The target is a PilZ domain-containing protein from unclassified Candidatus Omnitrophota.

Target sequence: MRTPKRILDRRRSVRIEENLPFRIGHEDYETEARTLNISSHGALCVVDRDIPLMTQLKIGLSIPSGTPPRQKEHTIRLKGVVVRKEEDGVTGKFYIAVYFSNISPKDLKTLQDYVEHRPQP

Starting nanobody, numbered sequentially along the chain: DVQLVESGGGLVQAGGSLRLSCAASGFTISDSYMYWGRQAPGKGREWVSGISVSGGDTAYASSVKGRFTISRDNAKNTLYLQMNNLKPEDTALYYCVKVVAPLDRRRRTVDIFDYWGQGTQVTVSS

The two are predicted to dock like this:
């Protein structure tokens, strides 16, 4: 068989509505964005900057770890690509879909565990 | 069903060229964001090159920029990667990926999925 047994293998990912700190680096600038939702495959984000489609971004995603008062942020570093973009003509902000194109196996596991164990509203 | 079948890999000497093909079925490639990735032995996956839905925007990893060219032929529903001036460090399994990334602010949630081919091996000897 030229392909795996399951030709269409859509991995189910938990989506959560979450405003996580989402630092974006590209060439000589760095900016902060907020996620509107996130999964292990990508995020919908709001940014103040017009980022061209297909731009590869260096991403620092901060995930809460532990419980108060000892709650800490664990930063996952990954790369993503802007694959869709829409401008909000009222606010001048941009909604971008960012596909996570490069992430270490360890950080992917951390992200999956966070997303899968986060209570949904 | 979505299927992606890569071909065109092989053994080539450093400085040589290869052209990879990714034959797509079950969808129209001009409606999707697609990219080539690679995975060297014992290493993680690396994004190599992508092409926008319009085909007007292309992007490359710094390690391949100037040597690799992504393109597509909509009539053949096929994505290509022209690889020139190949180096031993380009040795990897190369795979194409379709990315589904709907963007609908009204829904507040976005499912991002990917569909992968099995890959085609490229081996560059020094």
């Amino acid at each position: 068989m030229r392909t795996p047994k399951r030709i269409l293998d859509r991995r189910r990912s938990v989506r959560i509505e979450e405003n996580l700190p989402f630092r974006i680096g590209h060439e000589d600038y760095e900016t902060e964005a907020r996620t509107l939702n996130i999964s292990s495959h990508g995020a919908l984000c709001v940014v103040d900057r017009d980022i061209p489609l297909m731009t590869q971004l260096k991403i620092g995603l901060s995930i809460p770890s532990g419980t108060p008062p000892r709650q800490k942020e664990h930063t996952i570093r990954l790369k993503g690509v802007v694959v869709r973009k829409e401008e909000d003509g009222v606010t001048g902000k941009f909604y971008i879909a960012v596909y996570f194109s490069n992430i270490s196996p360890k950080d992917l596991k951390t992200l999956q565990d966070y997303v899968e164990h986060r209570p949904q509203p | 069903d979505v299927q992606l079948v890569e071909s065109g890999g092989g053994l080539v000497q450093a400085g040589g060229s290869l052209r990879l093909s990714c034959a797509a079925s079950g969808f129209t490639i001009s409606d999707s964001y697609m990219y080539w990735g690679r995975q060297a032995p014992g290493k993680g996956r690396e994004w190599v090159s992508g092409i926008s839905v319009s085909g007007g925007d292309t992007a490359y990893a710094s390690s391949v920029k100037g040597r690799f060219t992504i393109s597509r032929d909509n009539a053949k529903n096929t994505l290509y990667l022209q690889m020139n001036n190949l180096k031993p460090e380009d040795t990897a399994l190369y795979y194409c990926v379709k990315v589904v990334a709907p963007l609908d602010r009204r829904r507040r949630t976005v499912d991002i999925f990917d569909y992968w081919g099995q890959g085609t091996q490229v081996t560059v000897s020094s």

All the structures and outcomes here come from computational prediction of the binding interface, and none has been measured.

The Arg108Lys/Asp111Tyr variant, set against the starting design as its parent, is predicted to bind about equally well. Both mutations lie in the binder's CDR3. Arg108 only grazes target Leu36 and Asn37, and the lysine is just as loosely placed, near Asn37 and Leu44. Asp111 forms a salt bridge with target Arg15, whereas the tyrosine finds no lasting partner. Losing that charge pair costs surprisingly little here, and the contacts do not say why. The parent stays.

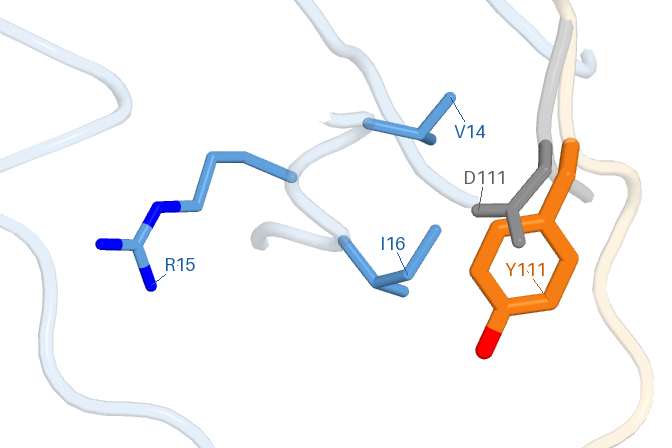
Asp111Tyr beside target Val14, Arg15 and Ile16, with the old side chain in gray, the new one in orange and target residues in blue. Only one of the repeated predictions is pictured each time, with dashes for its possible hydrogen bonds; the text counts only contacts that most of the models share.

For Phe113Tyr, the prediction is an improvement. The phenylalanine in CDR3 merely brushes target Arg11, while the tyrosine settles against it. A ring with a polar hydroxyl plausibly suits this arginine-rich loop better than a purely greasy one. Elsewhere, binder Thr109 picks up target Asn37, and binder Tyr115 lets go of target Leu8. This design becomes the parent.

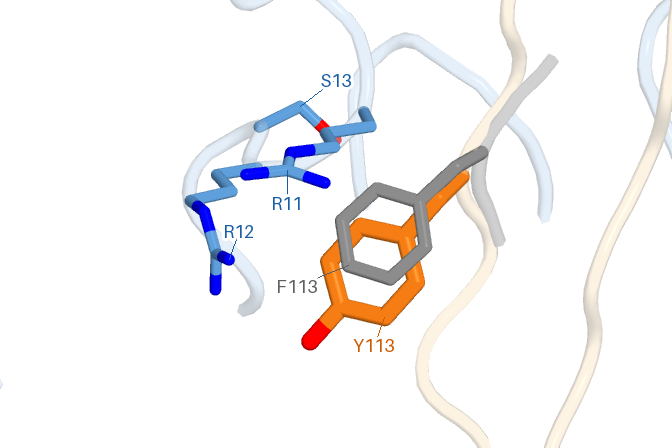
Phe113Tyr with target Arg11, Arg12 and Ser13.

The computed binding call for Arg107Lys is no change. Neither side chain at this CDR3 position makes a persistent contact with the target, and the swap preserves the positive charge, so there is presumably little to gain or lose. Binder Thr109 slips off target Asn37 without evident cost. We keep the parent.

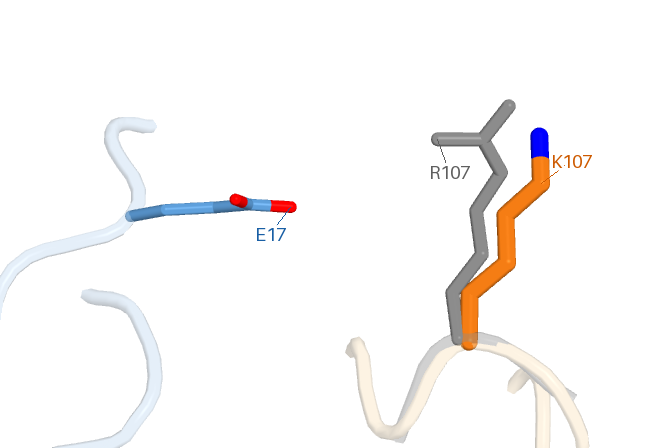
Arg107Lys with target Glu17.

Asp111Gln/Asp114Trp gives a far worse binder in the prediction. In the parent, binder Asp111 pairs with target Arg15, and Asp114 hydrogen-bonds to target His41 and Tyr99. With both carboxylates gone, the nanobody cannot be placed reliably on the target, so there are no new contacts to interpret. Since an earlier design tolerated losing Asp111, I suspect the bulky tryptophan more, though this pair cannot establish that. Neither mutation is kept.

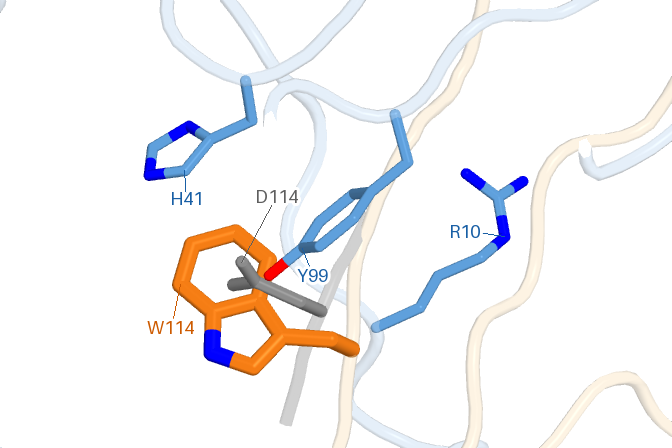
Asp114Trp with target Arg10, His41 and Tyr99.

Here is the call for Asp57Asn/Pro102Asp: predicted binding is up. In the binder's CDR2, Asp57 rests on target Met54, and the asparagine reaches Leu53 as well. In CDR3, Pro102 has no regular partner, while the aspartate lightly touches target Arg84. A neutral amide beside hydrophobic residues and an acid near an arginine both make chemical sense, but the credit cannot be divided. The gain comes although binder Arg105 loses its salt bridge to target Glu86, and binder Arg108 and Thr109 leave target Tyr95 and Asn37. Both mutations go into the new parent.

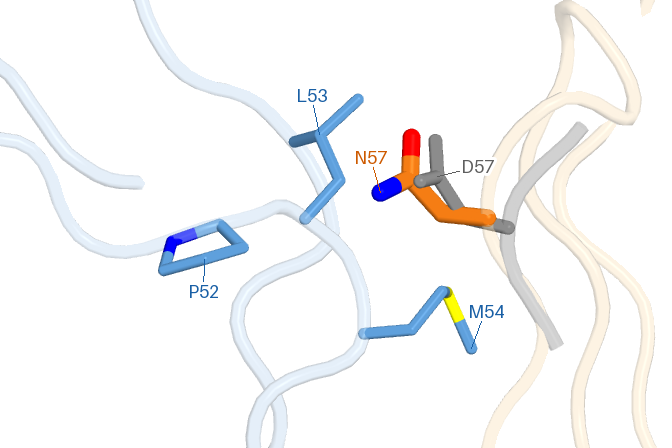
Asp57Asn with target Pro52, Leu53 and Met54.

Compared with that parent, Tyr33Lys/Asn57Lys is modelled as an equivalent binder. Lys33 in CDR1 lies against target Val83 as the tyrosine does, which suggests that an aromatic ring is unnecessary there. Lys57 gives up target Leu53 and only skims Met54. Binder Tyr35 trades target Tyr99, hydrogen bond included, for Val83, while binder Arg105 regains its bridge to target Glu86. These gains and losses may simply cancel, and the parent is unchanged.

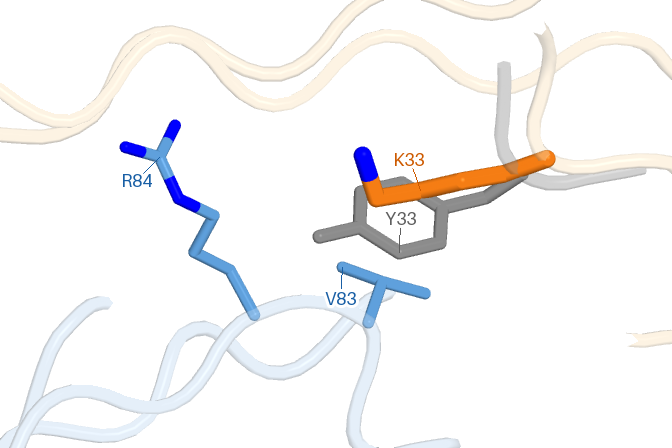
Tyr33Lys with target Val83 and Arg84.

In summary, Ser52Met/Ala101Gln is a large predicted setback. Ser52 in CDR2 fits against target Leu53 and Met54; the methionine contacts Met54 and Val83 instead, and binder Asn57 loses its hold on that patch. In CDR3, Ala101 makes a backbone hydrogen bond to target Arg84, which disappears as the glutamine leans on Val83. Both mutations lengthen a small side chain at a close contact, so crowding is a reasonable guess for either. We discard them.

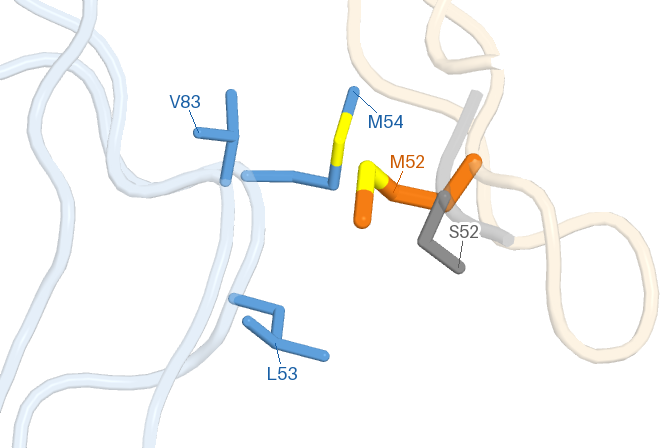
Ser52Met with target Leu53, Met54 and Val83.

The modelled call for Ala59Tyr/Ile112Arg is a heavy loss of binding. Ile112 in CDR3 nestles against target His41, Gly42 and Tyr99. The arginine abandons that site and makes a main-chain hydrogen bond with target Arg15. In CDR2, Ala59 touches target Met54, but the tyrosine meets Leu53. The whole nanobody shifts, pulling binder Trp47 off target Gln56 and binder Ser52 off Met54. Either larger side chain could be incompatible with the original fit, and the parent stands.

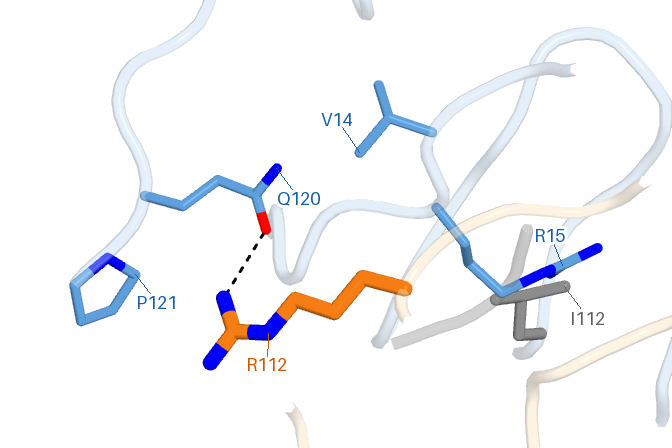
Ile112Arg with target Val14, Arg15, Gln120 and Pro121, the old binder laid onto the new pose.

Tyr33Ala/Tyr115Glu comes out as a better binder by prediction. Even alanine at binder position 33 keeps the contact with target Val83. At the end of CDR3, Tyr115 lies against target Arg10, while the glutamate only brushes Leu8. The new contacts arise elsewhere: binder Val99 meets target Val83, binder Ala101 closes on target Arg84, and framework Arg45 makes a backbone hydrogen bond to target Asn102. Shedding bulk may let the surfaces sit closer, though neither mutation is tested alone. This design is now the parent.

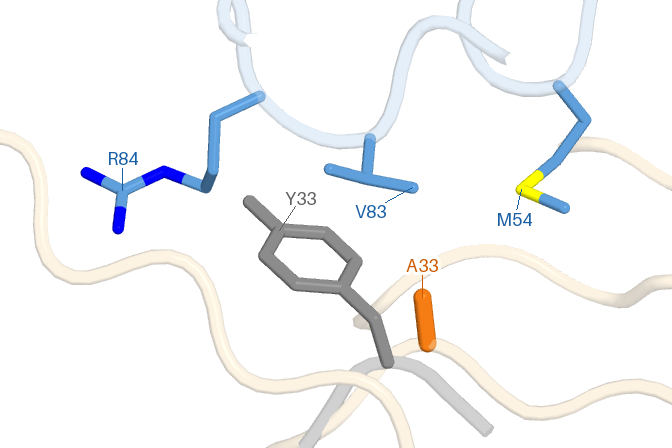
Tyr33Ala with target Met54, Val83 and Arg84.

For Ser52Leu/Arg108Asp, computed binding is sharply down. Binder Leu52 still contacts target Leu53 and Met54, but around it Asn57, Ala33 and Ala101 lose their packing against target Leu53, Val83 and Arg84, respectively. Binder Asp108 keeps the arginine's contacts with target Leu36, Asn37 and Tyr95, apart from the hydrogen bond to Tyr95. Together with the methionine design, this hints that position 52 has little spare room, although the charge reversal at 108 may also contribute. Neither is carried forward.

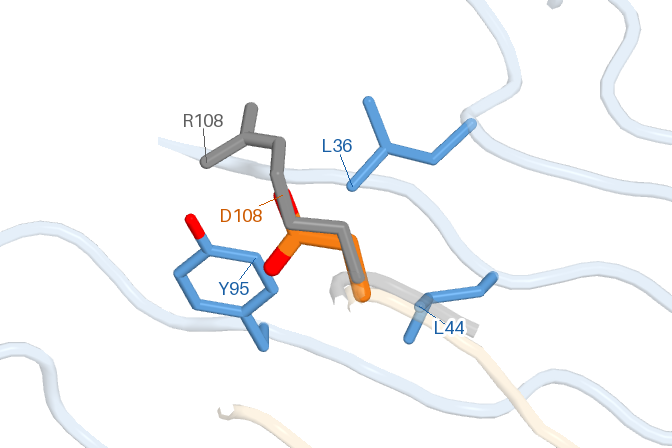
Arg108Asp with target Leu36, Leu44 and Tyr95.

The Asn57Asp/Glu115Tyr variant is expected to bind about as well as the parent. Both mutations restore starting residues. Binder Asp57 keeps target Leu53 but loses Met54, and binder Tyr115 grazes target Ile7 where the glutamate grazes Leu8. That they can be reverted together so cheaply points toward Pro102Asp and Tyr33Ala as the more useful halves of their pairs, though only indirectly. The parent keeps Asn57 and Glu115.

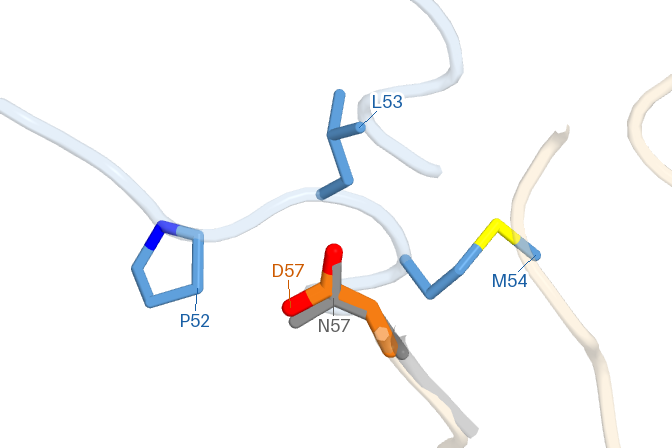
Asn57Asp with target Pro52, Leu53 and Met54.

The prediction for Asn57Leu/Tyr113His amounts to a setback. Binder Leu57 holds target Leu53 but not Met54, so the greasier side chain buys no extra packing. Binder Tyr113 by now lightly touches target Arg10, Arg11 and His41, and the smaller histidine retains only His41. Binder Leu103 also leaves target Arg84. Position 57 has been forgiving and tyrosine at 113 helped on its own, so I lean toward the histidine as the cause, without proof. We stay with the parent.

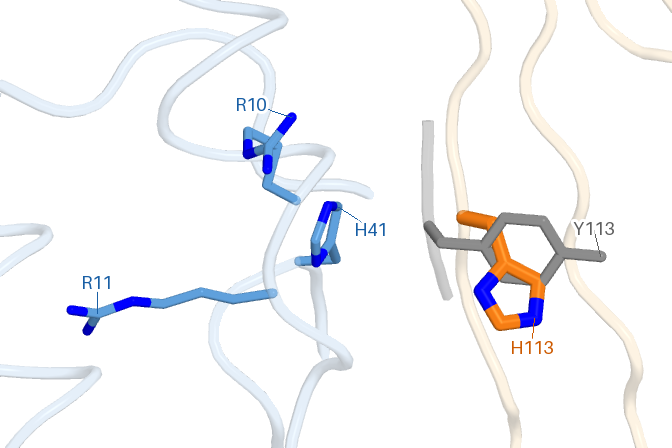
Tyr113His with target Arg10, Arg11 and His41.

For Tyr35Asn/Thr109Lys, the computed call is a loss. Tyr35 in CDR1 both hydrogen-bonds to target Tyr99 and rests against it, while the shorter asparagine manages only a glancing contact with Met54. Thr109 in CDR3 lies beside target Arg15, and the lysine keeps that contact but brings two positive charges together. Either change could hurt, and a new salt bridge from binder Glu115 to target Arg10 evidently does not make up the difference. The design is dropped.

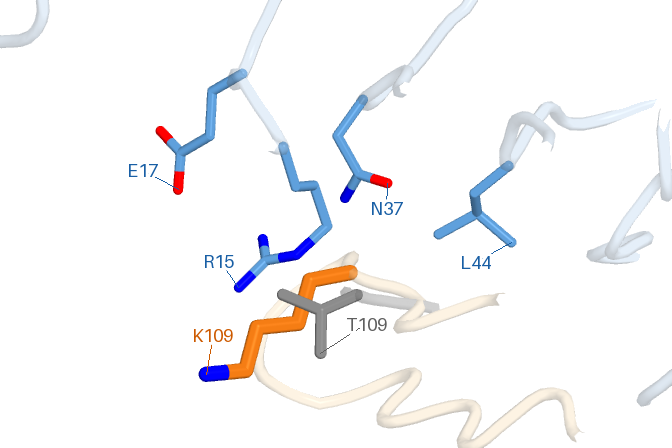
Thr109Lys with target Arg15, Glu17, Asn37 and Leu44.

Asp114Tyr makes a much worse binder in the model. The tyrosine still lies against target His41 and Tyr99, but it forms neither of the aspartate's hydrogen bonds to them. Other parts of CDR3 loosen too: Ala101 loses its packing with target Arg84, Arg108 its backbone bond to Asn37, and Thr109 its contact with Arg15. This single mutation, consistent with the earlier tryptophan, suggests that a compact hydrogen-bond acceptor here helps position the loop. Asp114 stays.

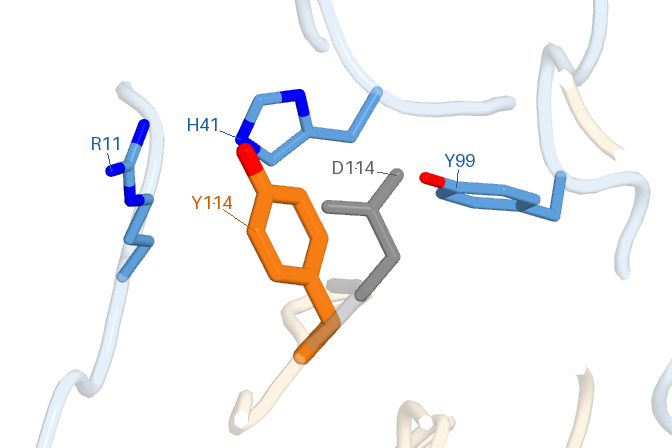
Asp114Tyr with target Arg11, His41 and Tyr99.

With Ile51Leu/Val110Gln, predicted binding is down. Position 51 in CDR2 only skims target Met54 with either side chain. Val110 in CDR3 sits against target Leu44 and makes backbone hydrogen bonds to Arg15 and Asn37; of these, the glutamine keeps only the bond to Arg15. Binder Arg108 loses its bond to target Asn37 as well. A branched hydrophobic residue probably suits Leu44 better than a long polar one, although the mutations are not separated. The parent is retained.

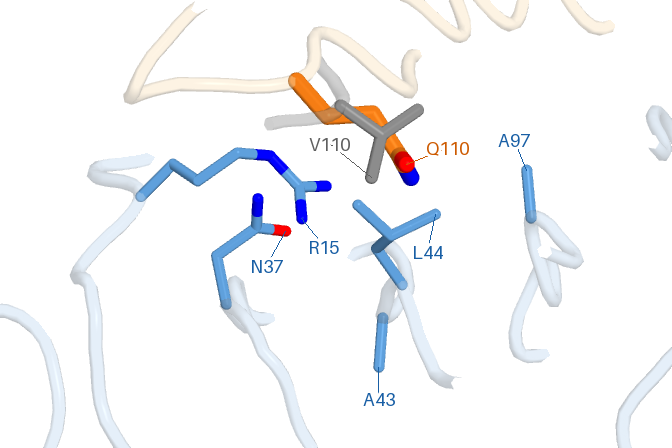
Val110Gln with target Arg15, Asn37, Ala43, Leu44 and Ala97.

Gly50Asp/Asp111Tyr, set against the parent, is predicted to be a far weaker binder. Gly50 in CDR2 makes slight contact with target Met54, and binder Asp111 bridges to target Arg15, but the mutant yields no trustworthy complex to compare them with. Tyr111 was tolerated in the first design, so suspicion falls on adding a charged side chain at 50, next to a hydrophobic patch. The parent has changed since then, however, so this remains an inference. Both mutations are set aside.

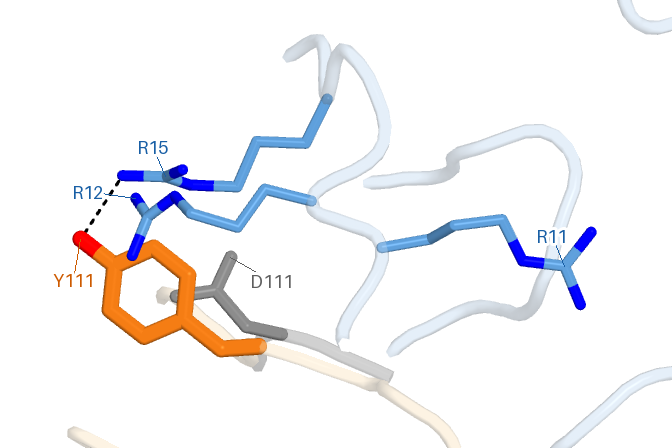
Asp111Tyr with target Arg11, Arg12 and Arg15.

Asp111Gly, in summary, is a predicted setback. The glycine gives up the salt bridge and hardly reaches target Arg15. Binder Thr109 also leaves Arg15 and binder Val110 loses its backbone bond to target Asn37, while binder Ile112 gains target Ala43. Given the neutral result with tyrosine in the first design, the missing charge may be only part of the explanation, and glycine's flexibility could also unsettle the loop. We keep Asp111.

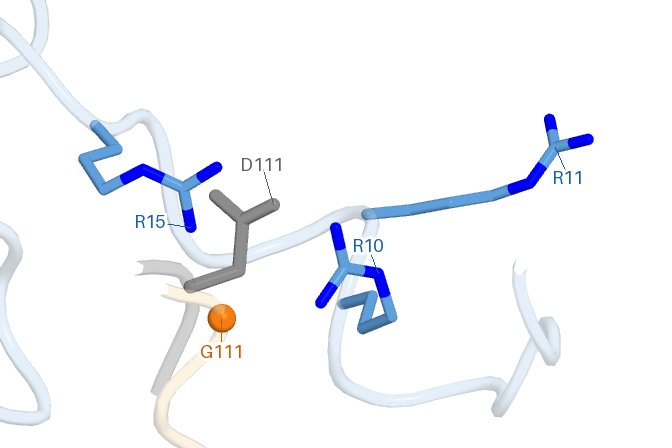
Asp111Gly with target Arg10, Arg11 and Arg15.

The computed call for Leu103Ile/Arg108Trp is no change in binding. In CDR3, Ile103 keeps the leucine's contacts with target Leu44, Arg84 and Glu86 and adds Ala97. Trp108 lies against target Glu86 and Tyr95, but gives up the arginine's contact with Leu36 and its hydrogen bonds to Asn37 and Tyr95. Binder Arg107 gains a salt bridge to target Glu17. New contacts seem to offset lost ones, and the parent remains.

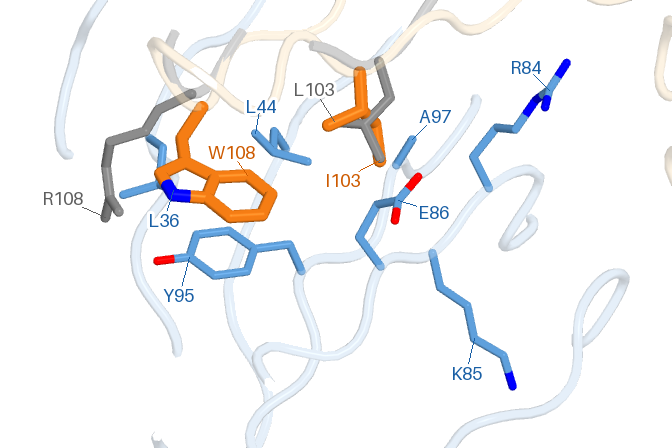
Leu103Ile/Arg108Trp with target Leu36, Leu44, Arg84, Glu86, Tyr95 and Ala97.

The best design overall is therefore Tyr33Ala/Asp57Asn/Pro102Asp/Phe113Tyr/Tyr115Glu. It is predicted to bind far better than the start, with a confidently modelled interface.

Final sequence: DVQLVESGGGLVQAGGSLRLSCAASGFTISDSAMYWGRQAPGKGREWVSGISVSGGNTAYASSVKGRFTISRDNAKNTLYLQMNNLKPEDTALYYCVKVVADLDRRRRTVDIYDEWGQGTQVTVSS

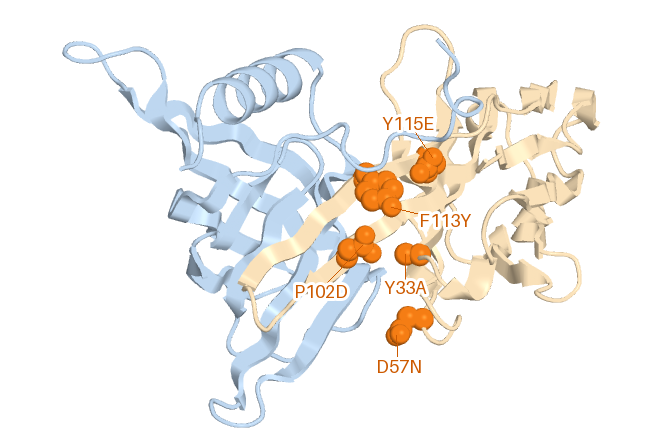
The whole final complex, with the target in pale blue, the binder in pale orange and the side chains that differ from the start as orange spheres.

Against this target, the predictions favor a CDR3 that combines well-placed acids with aliphatic packing. The clearest requirement is binder Asp114, hydrogen-bonded to target His41 and Tyr99, where large aromatics should be avoided. Asp111 is worth keeping opposite target Arg15, and tyrosine is preferred to phenylalanine at 113, near target Arg11. On evidence from paired mutations, they also favor Ile112 against target His41, Gly42 and Tyr99, Val110 against Leu44, and leucine or isoleucine at 103. Longer polar or charged side chains at 110 and 112 look unpromising, as does a positive charge at 109 beside target Arg15.

Across target Leu53, Met54, Val83 and Arg84, the predictions favor small binder residues: Ala33, Gly50, Ser52, Ala59 and Ala101. Designs that enlarge any of the last four fare much worse, though always with a second mutation present. Binder Tyr35 against target Tyr99 is best left in place, as is the untested framework Trp47 against target Gln56, Val81 and Ser101, and Asp102 is a plausible neighbor for target Arg84. Binder positions 57, 107 and 115 appear more permissive, as does 108, with some caution about an acid there.